The target was the Peptidase S24/S26A/S26B/S26C domain-containing protein.

Target sequence: MRLQLPLFAVAVHGPSMAPTLRTGDALVVHRTRRVRTGDVVVATFRSRPGLLVVKRALREQDGGWWIQGDNEFVTDDSRAFGVADVLGRVVFRYWPRPGKLG

Starting binder, a nanobody numbered sequentially along its chain: QLQLVESGGGLVQAGGSMRLSCAASGSIIFSVMGWHRQAPGKQRELVAAIFDEVANYDDSVKGRFTISRDNTKNTVYLQMNSLKVEDTAVYYCARWDVNPDDFKQYWGQGTQVTVSS

Folding the sequences together gives this model.
């Protein structure tokens, strides 16, 4: 039953989404490929299969998305790894402070 | 429309245990559930939250409190062990319905927990 839920939890690791998200933030993710520019997404880079990342979707490219972190000092995103395939859209942070993302 | 009903509060001696329950009037499977507390003269603070089977705790209660859920009964629990006088507060059940286009938050009426020395 849980494997088919449209929503799943993700913990944030690393500094790439600061100040929007920080290490230890717990997120609710809507499982979908339908996202828009500006959404925070869970994705995997085509060049690095099996690694899930949390980044901001900037533009569609080659049937996937060019994604970047909000932290200007961290470039370990599409600038390094190219196009990503989106697995879901972050809809809510439930820890440490419940609320929608900025 | 949606109701959250807390129960299980009362008076307990320090070092004791207590289990709070929060029954929801509808399904909680797609909701974030949590417990807040408010001590006299203090702001309401989130002490535990759970989504699916993933729980998070405030540092002041880690190792002593456990949040859990029973989706078949639409009920969330807070097991409180090794209680301290500073745990004295009104405990509120909270629910957040997470929807991509809508965010709703619901509160219960609260249940008093009093820890005596």
């Amino acid at each position: 039953m849980r494997l088919q839920l449209p929503l799943f939890a993700v913990a944030v690791h690393g500094p790439s989404m600061a100040p929007t998200l920080r290490t230890g933030d717990a997120l609710v993710v809507h499982r979908t490929r339908r996202v828009r520019t500006g959404d925070v997404v869970v994705a995997t880079f085509r060049s690095r299969p099996g690694l899930l990342v949390v980044k901001r979707a900037l533009r569609e490219q080659d049937g996937g998305w060019w994604i970047q972190g909000d932290n200007e000092f961290v470039t370990d995103d599409s600038r390094a790894f190219g196009v990503a395939d989106v697995l879901g859209r972050v809809v809510f942070r439930y820890w440490p402070r419940p609320g929608k993302l900025g | 429309q949606l109701q959250l009903v807390e129960s299980g509060g009362g008076l307990v001696q320090a070092g004791g245990s207590m289990r709070l329950s929060c029954a929801a009037s509808g399904s909680i499977i797609f909701s974030v559930m949590g417990w807040h507390r408010q001590a006299p003269g203090k702001q309401r603070e989130l002490v535990a939250a759970i989504f699916d089977e993933v729980a998070n705790y405030d540092d002041s209660v880690k190792g002593r409190f456990t949040i859990s859920r029973d989706n078949t009964k639409n009920t969330v629990y807070l097991q409180m062990n090794s209680l301290k006088v500073e745990d004295t507060a009104v405990y509120y059940c909270a629910r957040w319905d997470v929807n991509p286009d809508d965010f709703k938050q619901y509160w219960g009426q609260g249940t008093q927990v009093t820890v005596s020395s």

All structures and binding effects here are computed predictions that would need confirming by experiment.

## Mutant 1: N56L

With N56L in place, the parent, here the starting design, was predicted to be by far the better binder. In the parent, N56 of CDR2 made a hydrogen bond to target Y94 and rested against target W95. The mutant could not be placed reliably on the target. Leucine is close to asparagine in size but is neither polar nor flat, which suggested that this site needed more than a filler.

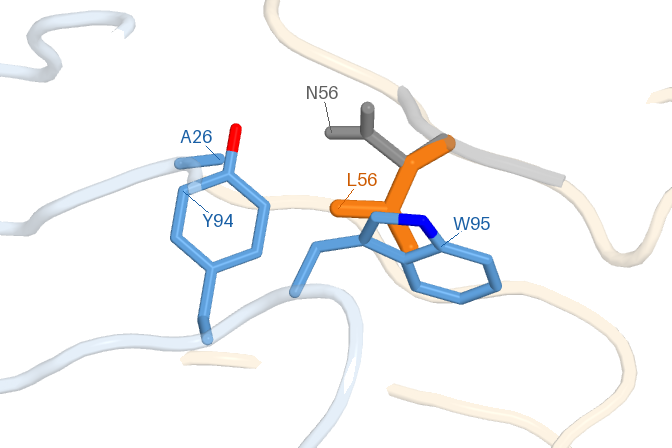
N56L laid onto the parent's pose, with the old side chain gray, the new one orange, and target A26, Y94 and W95 blue. Each close-up shows one of several predicted models, with close polar atoms joined by dashes; the discussion ignores those that don't recur across predictions.

## Mutant 2: N56Y

Relative to the parent, N56Y weakened the predicted association with the target. The binder adopted a different pose, in which position 56 left target Y94 and W95, hydrogen-bonded to target H30 and lay against target H30, R89, V91 and F92. The long phenol side chain may have fitted poorly at the original site. New contacts in a shifted pose did not amount to a better interface.

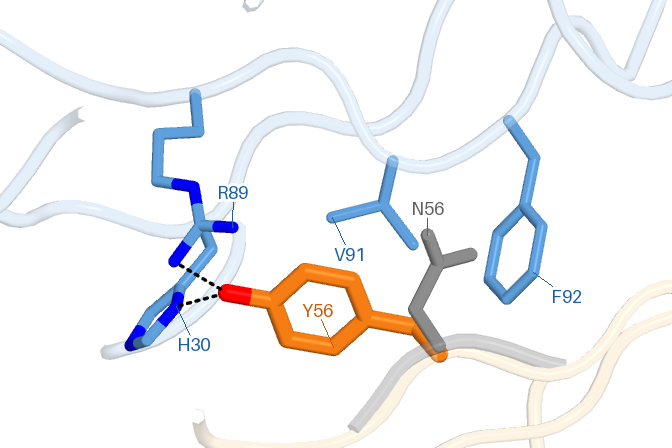
N56Y beside target H30, R89, V91 and F92, with the parent laid onto the new pose.

## Mutant 3: F103A

The F103A mutant roughly kept its predicted affinity. F103, in CDR3, had touched target F92 and K100, whereas alanine reached only F92. The ring and its contact with target K100 therefore seemed to contribute little. With no gain, the parent was retained.

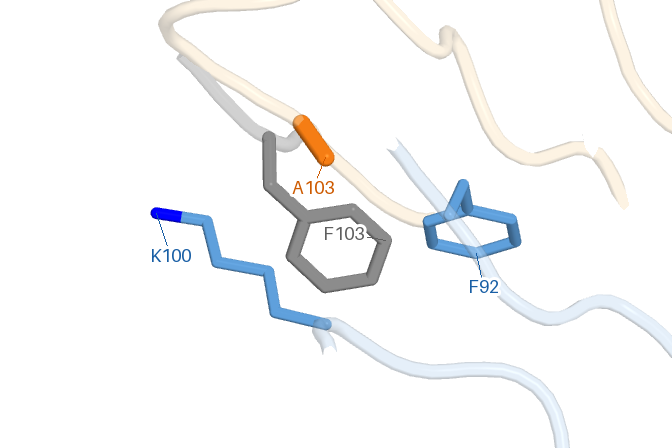
F103A with target F92 and K100.

## Mutant 4: A49I

The computed verdict on A49I was a large loss in affinity. The methyl group of A49, in CDR2, had sat against target W95, and with isoleucine no dependable binding arrangement emerged. An alanine that already touches its partner can mark a tight spot, and a branched side chain probably had no room here.

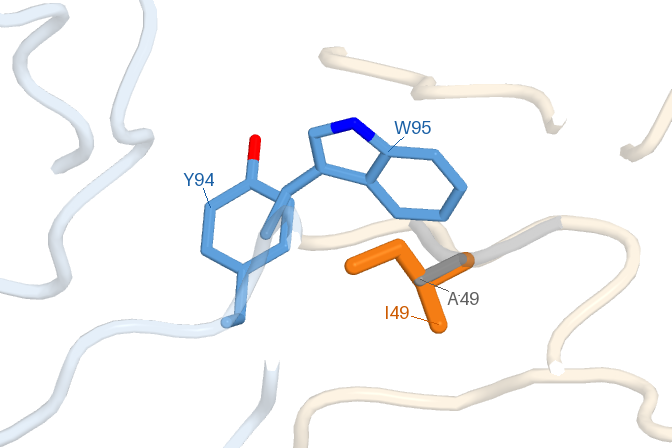
A49I laid onto the parent's pose, near target Y94 and W95.

## Mutant 5: N56F, D58L and V98Y

Together, N56F, D58L and V98Y sharply weakened predicted affinity. In the parent, N56 bonded to target Y94, its CDR2 neighbor D58 grazed target W95, and V98 in CDR3 nestled against target V28 and F92. The mutant had no trustworthy pose. Removing N56 had been costly twice already, but the damage could not be divided among the three mutations.

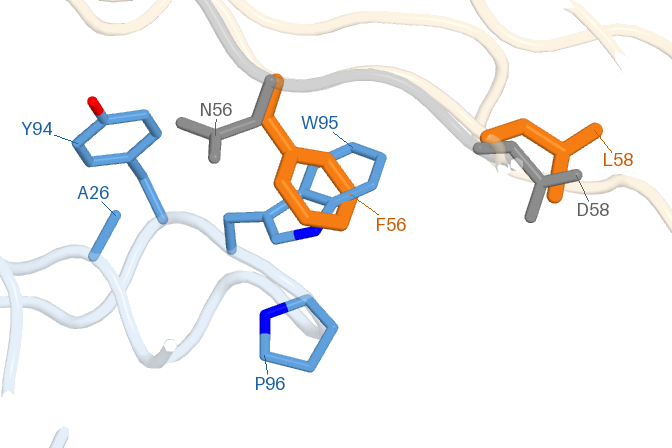
N56F and D58L laid onto the parent's pose, with target A26, Y94, W95 and P96.

## Mutant 6: A49E

Once A49E was made, the parent was expected to bind far better than the mutant. The close fit of A49 against target W95 gave way to a complex that could not be modelled with confidence. Glutamate adds both length and a charge that is costly to bury. Since uncharged isoleucine had also fared badly, size was the simplest shared explanation.

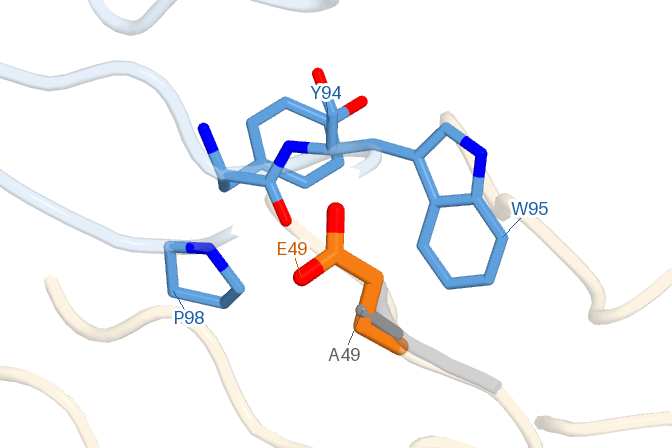
A49E laid onto the parent's pose, among target Y94, W95 and P98.

## Mutant 7: V32Y, N56W and D58W

Compared with the parent, V32Y, N56W and D58W greatly weakened the modelled association. V32, in CDR1, had contacted target F92 and Y94, while N56 and D58 lay by target W95. No convincing pose was found. Aromatic rings often pair well, but three large additions may have overcrowded this aromatic surface, and none could be blamed alone.

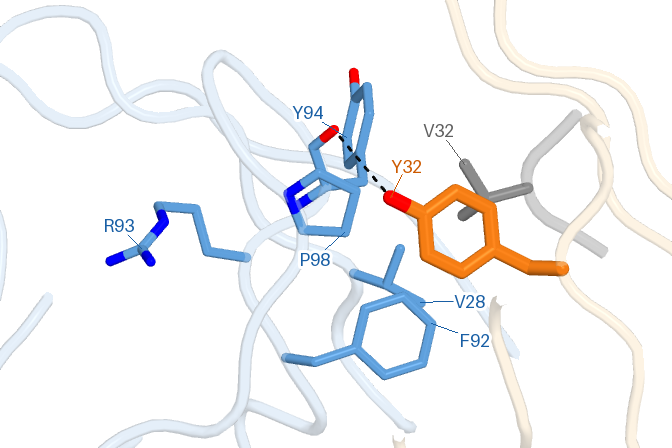
V32Y with target V28, F92, R93, Y94 and P98.

## Mutant 8: N99Y

The N99Y mutant gained predicted affinity. N99, in CDR3, had made no consistent contact, whereas tyrosine reached target P6 and L7. Its ring offered a broad face to these nonpolar residues, probably adding buried surface without sacrificing an interaction at that position. This mutant became the parent.

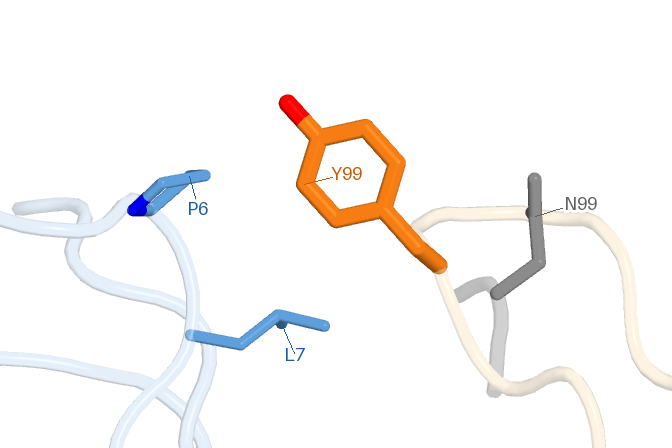
N99Y with target P6 and L7.

## Mutant 9: D58Q

The prediction for D58Q was no real difference in affinity. Aspartate and glutamine both only brushed target W95, so the negative charge at this edge of the interface appeared to matter little. The mutation was not carried forward.

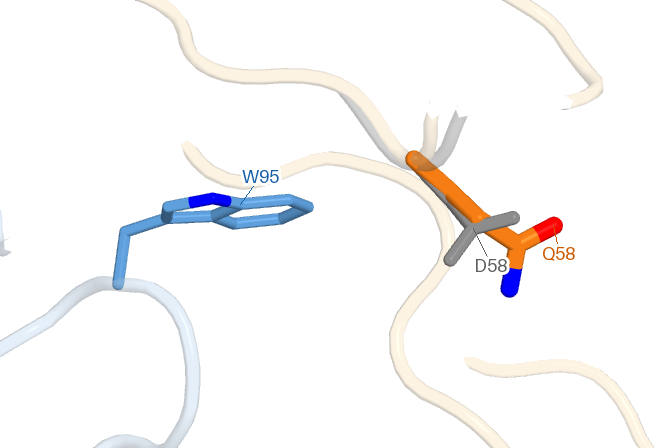
D58Q beside target W95.

## Mutant 10: F51I, D58E and P100A

In combination, F51I, D58E and P100A severely reduced computed affinity. F51, in CDR2, had spanned target L7, F8, A9, V28 and Y94, and isoleucine no longer reached F8 or A9. E58 still skimmed target W95, while A100, in CDR3, lost proline's faint contact with target H30 and R89.

The backbone hydrogen bond from binder V54 to target Y94 also disappeared, and new contacts elsewhere with target R2, L5 and Y94 did not compensate. Loss of the broad phenyl ring was a plausible cause, though it was not tested alone.

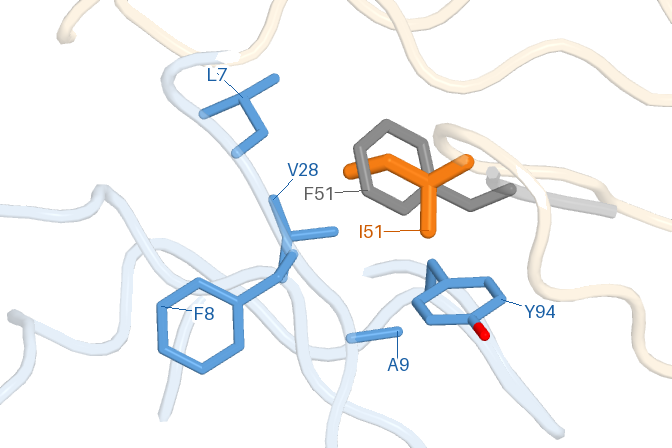
F51I with target L7, F8, A9, V28 and Y94.

## Mutant 11: F51W, V54Y and P100A

With F51W, V54Y and P100A introduced, the parent remained much the stronger binder in the prediction. W51 kept most of phenylalanine's partners but missed target F8. Y54, in CDR2, still touched target A9 but lacked the backbone bond to target Y94. Farther away, binder F30 and Y99 lost target P6, and binder V98 lost target F92, although binder F103 picked up target G99. These scattered changes suggested that the larger rings had disturbed how the binder sat, but P100A could also have contributed.

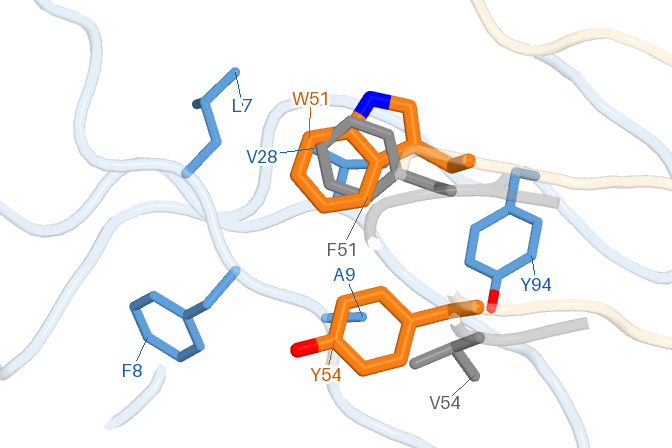
F51W and V54Y with target L7, F8, A9, V28 and Y94.

## Mutant 12: V98P, Y99N and F103Y

Relative to the parent, the CDR3 mutations V98P, Y99N and F103Y left the predicted association far weaker. V98 had met target V28 and F92, Y99 target P6 and L7, and F103 target F92 and K100. The mutant's placement was too uncertain for its contacts to be read. Y99N undid the earlier gain, and proline, which restricts the backbone, may also have distorted the loop.

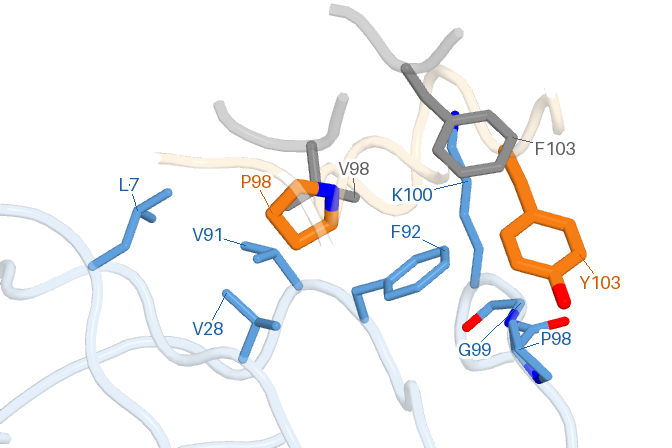
F103Y and V98P laid onto the parent's pose, with target residues including V28, F92 and K100.

## Mutant 13: A49L and N56Y

The mutant carrying A49L and N56Y lost predicted affinity. As with N56Y alone, the binder moved to another pose, and both positions left target W95. L49 now met target L7 and V91, while Y56 hydrogen-bonded to target R89 and leaned on target V91 and F92. Leucine's new contacts thus gave no evidence of spare room at the original site.

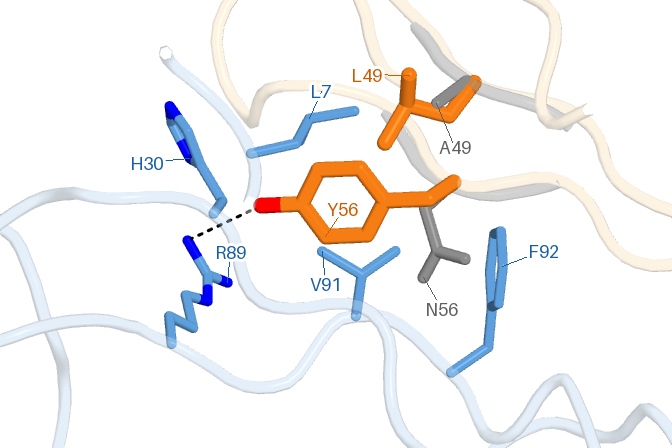
N56Y and A49L with target L7, H30, R89, V91 and F92, the parent laid onto the new pose.

## Mutant 14: N56I

The computed result for N56I was a steep fall in affinity. Asparagine's contacts with target Y94 and W95 were replaced by no well-defined pose. Isoleucine behaved as leucine had, supporting the inference that a branched hydrocarbon was a poor substitute for a flat, polar group here.

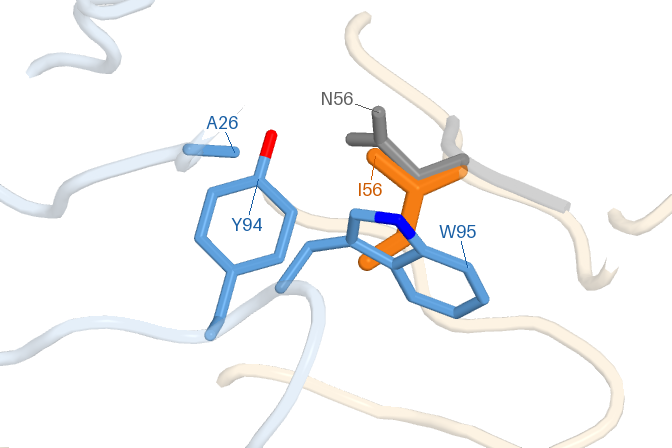
N56I laid onto the parent's pose, near target A26, Y94 and W95.

## Mutant 15: W96Y and P100L

Together, W96Y and P100L improved predicted affinity. In CDR3, Y96 kept tryptophan's contacts with target F92 and P98. Where proline had only grazed the surface, L100 pressed against target H30 and made backbone hydrogen bonds to target R89 and K100. Elsewhere, binder D52 bonded to the backbone of target A9 and binder F103 reached target G99, while binder F30, V98 and Y99 lost target L7, V28 and P6, respectively.

Replacing proline frees the backbone and restores its amide hydrogen, which may have let the loop settle closer, although neither mutation was tested alone. Both passed into the new parent.

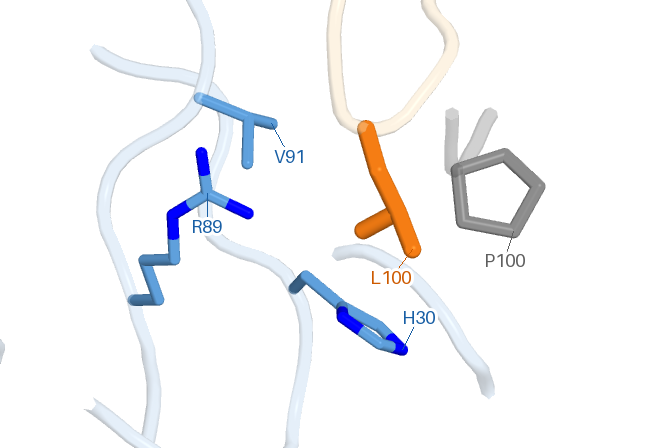
P100L with target H30, R89 and V91.

## Mutant 16: D52L, N56H and Y96W

With D52L, N56H and Y96W, the mutant was predicted to outperform the parent as a binder. In CDR2, L52 traded aspartate's bond to the backbone of target A9 for nonpolar contact with target F8. H56 lacked asparagine's hydrogen bond but fitted against target A26, Y94 and W95. The restored W96 still met target F92 and P98. Binder F30 regained target L7, and binder V54 lost target A9.

The hydrogen bond at position 56 was therefore dispensable in this setting. Histidine may have suited the site because it is flat, polar and smaller than the other aromatic residues. The credit belonged to the three mutations as a set, and all were kept.

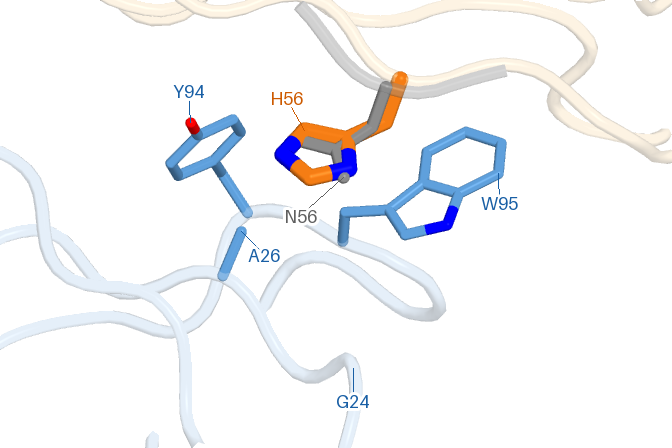
N56H with target G24, A26, Y94 and W95.

## What the predictions favored

Mutant 16 was the best design overall. It differed from the start by D52L, N56H, N99Y and P100L, had a confidently modelled interface, and was predicted to bind far better.

Final sequence: QLQLVESGGGLVQAGGSMRLSCAASGSIIFSVMGWHRQAPGKQRELVAAIFLEVAHYDDSVKGRFTISRDNTKNTVYLQMNSLKVEDTAVYYCARWDVYLDDFKQYWGQGTQVTVSS

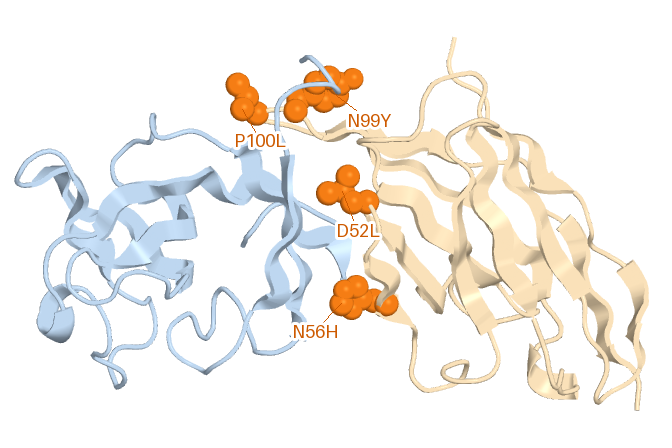
The whole final complex, with the target pale blue, the binder pale orange and the side chains that differ from the start as orange spheres.

The predictions favored close, largely nonpolar coverage of target F92, Y94 and W95 and the strand from L7 to A9. Binder V32, W96, V98 and F103 gathered around target F92, while framework L46 joined A49 and H56 on target W95. The best designs had a tiny side chain at 49, phenylalanine at 51, a compact, flat, polar residue at 56, and tryptophan or tyrosine at 96.

Around this core, the favored design had leucine at 52 against target F8 and at 100 against target H30, with a salt bridge from binder D101 to target R89. Tyrosine at 99 helped when introduced, though the final contacts did not explain any lasting benefit. The charge at 58 and the ring at 103 mattered little.

The changes to avoid were added bulk at 49, branched hydrocarbons or large rings at 56, and combinations that replaced F51 or V98 or crowded several large aromatic residues into the core.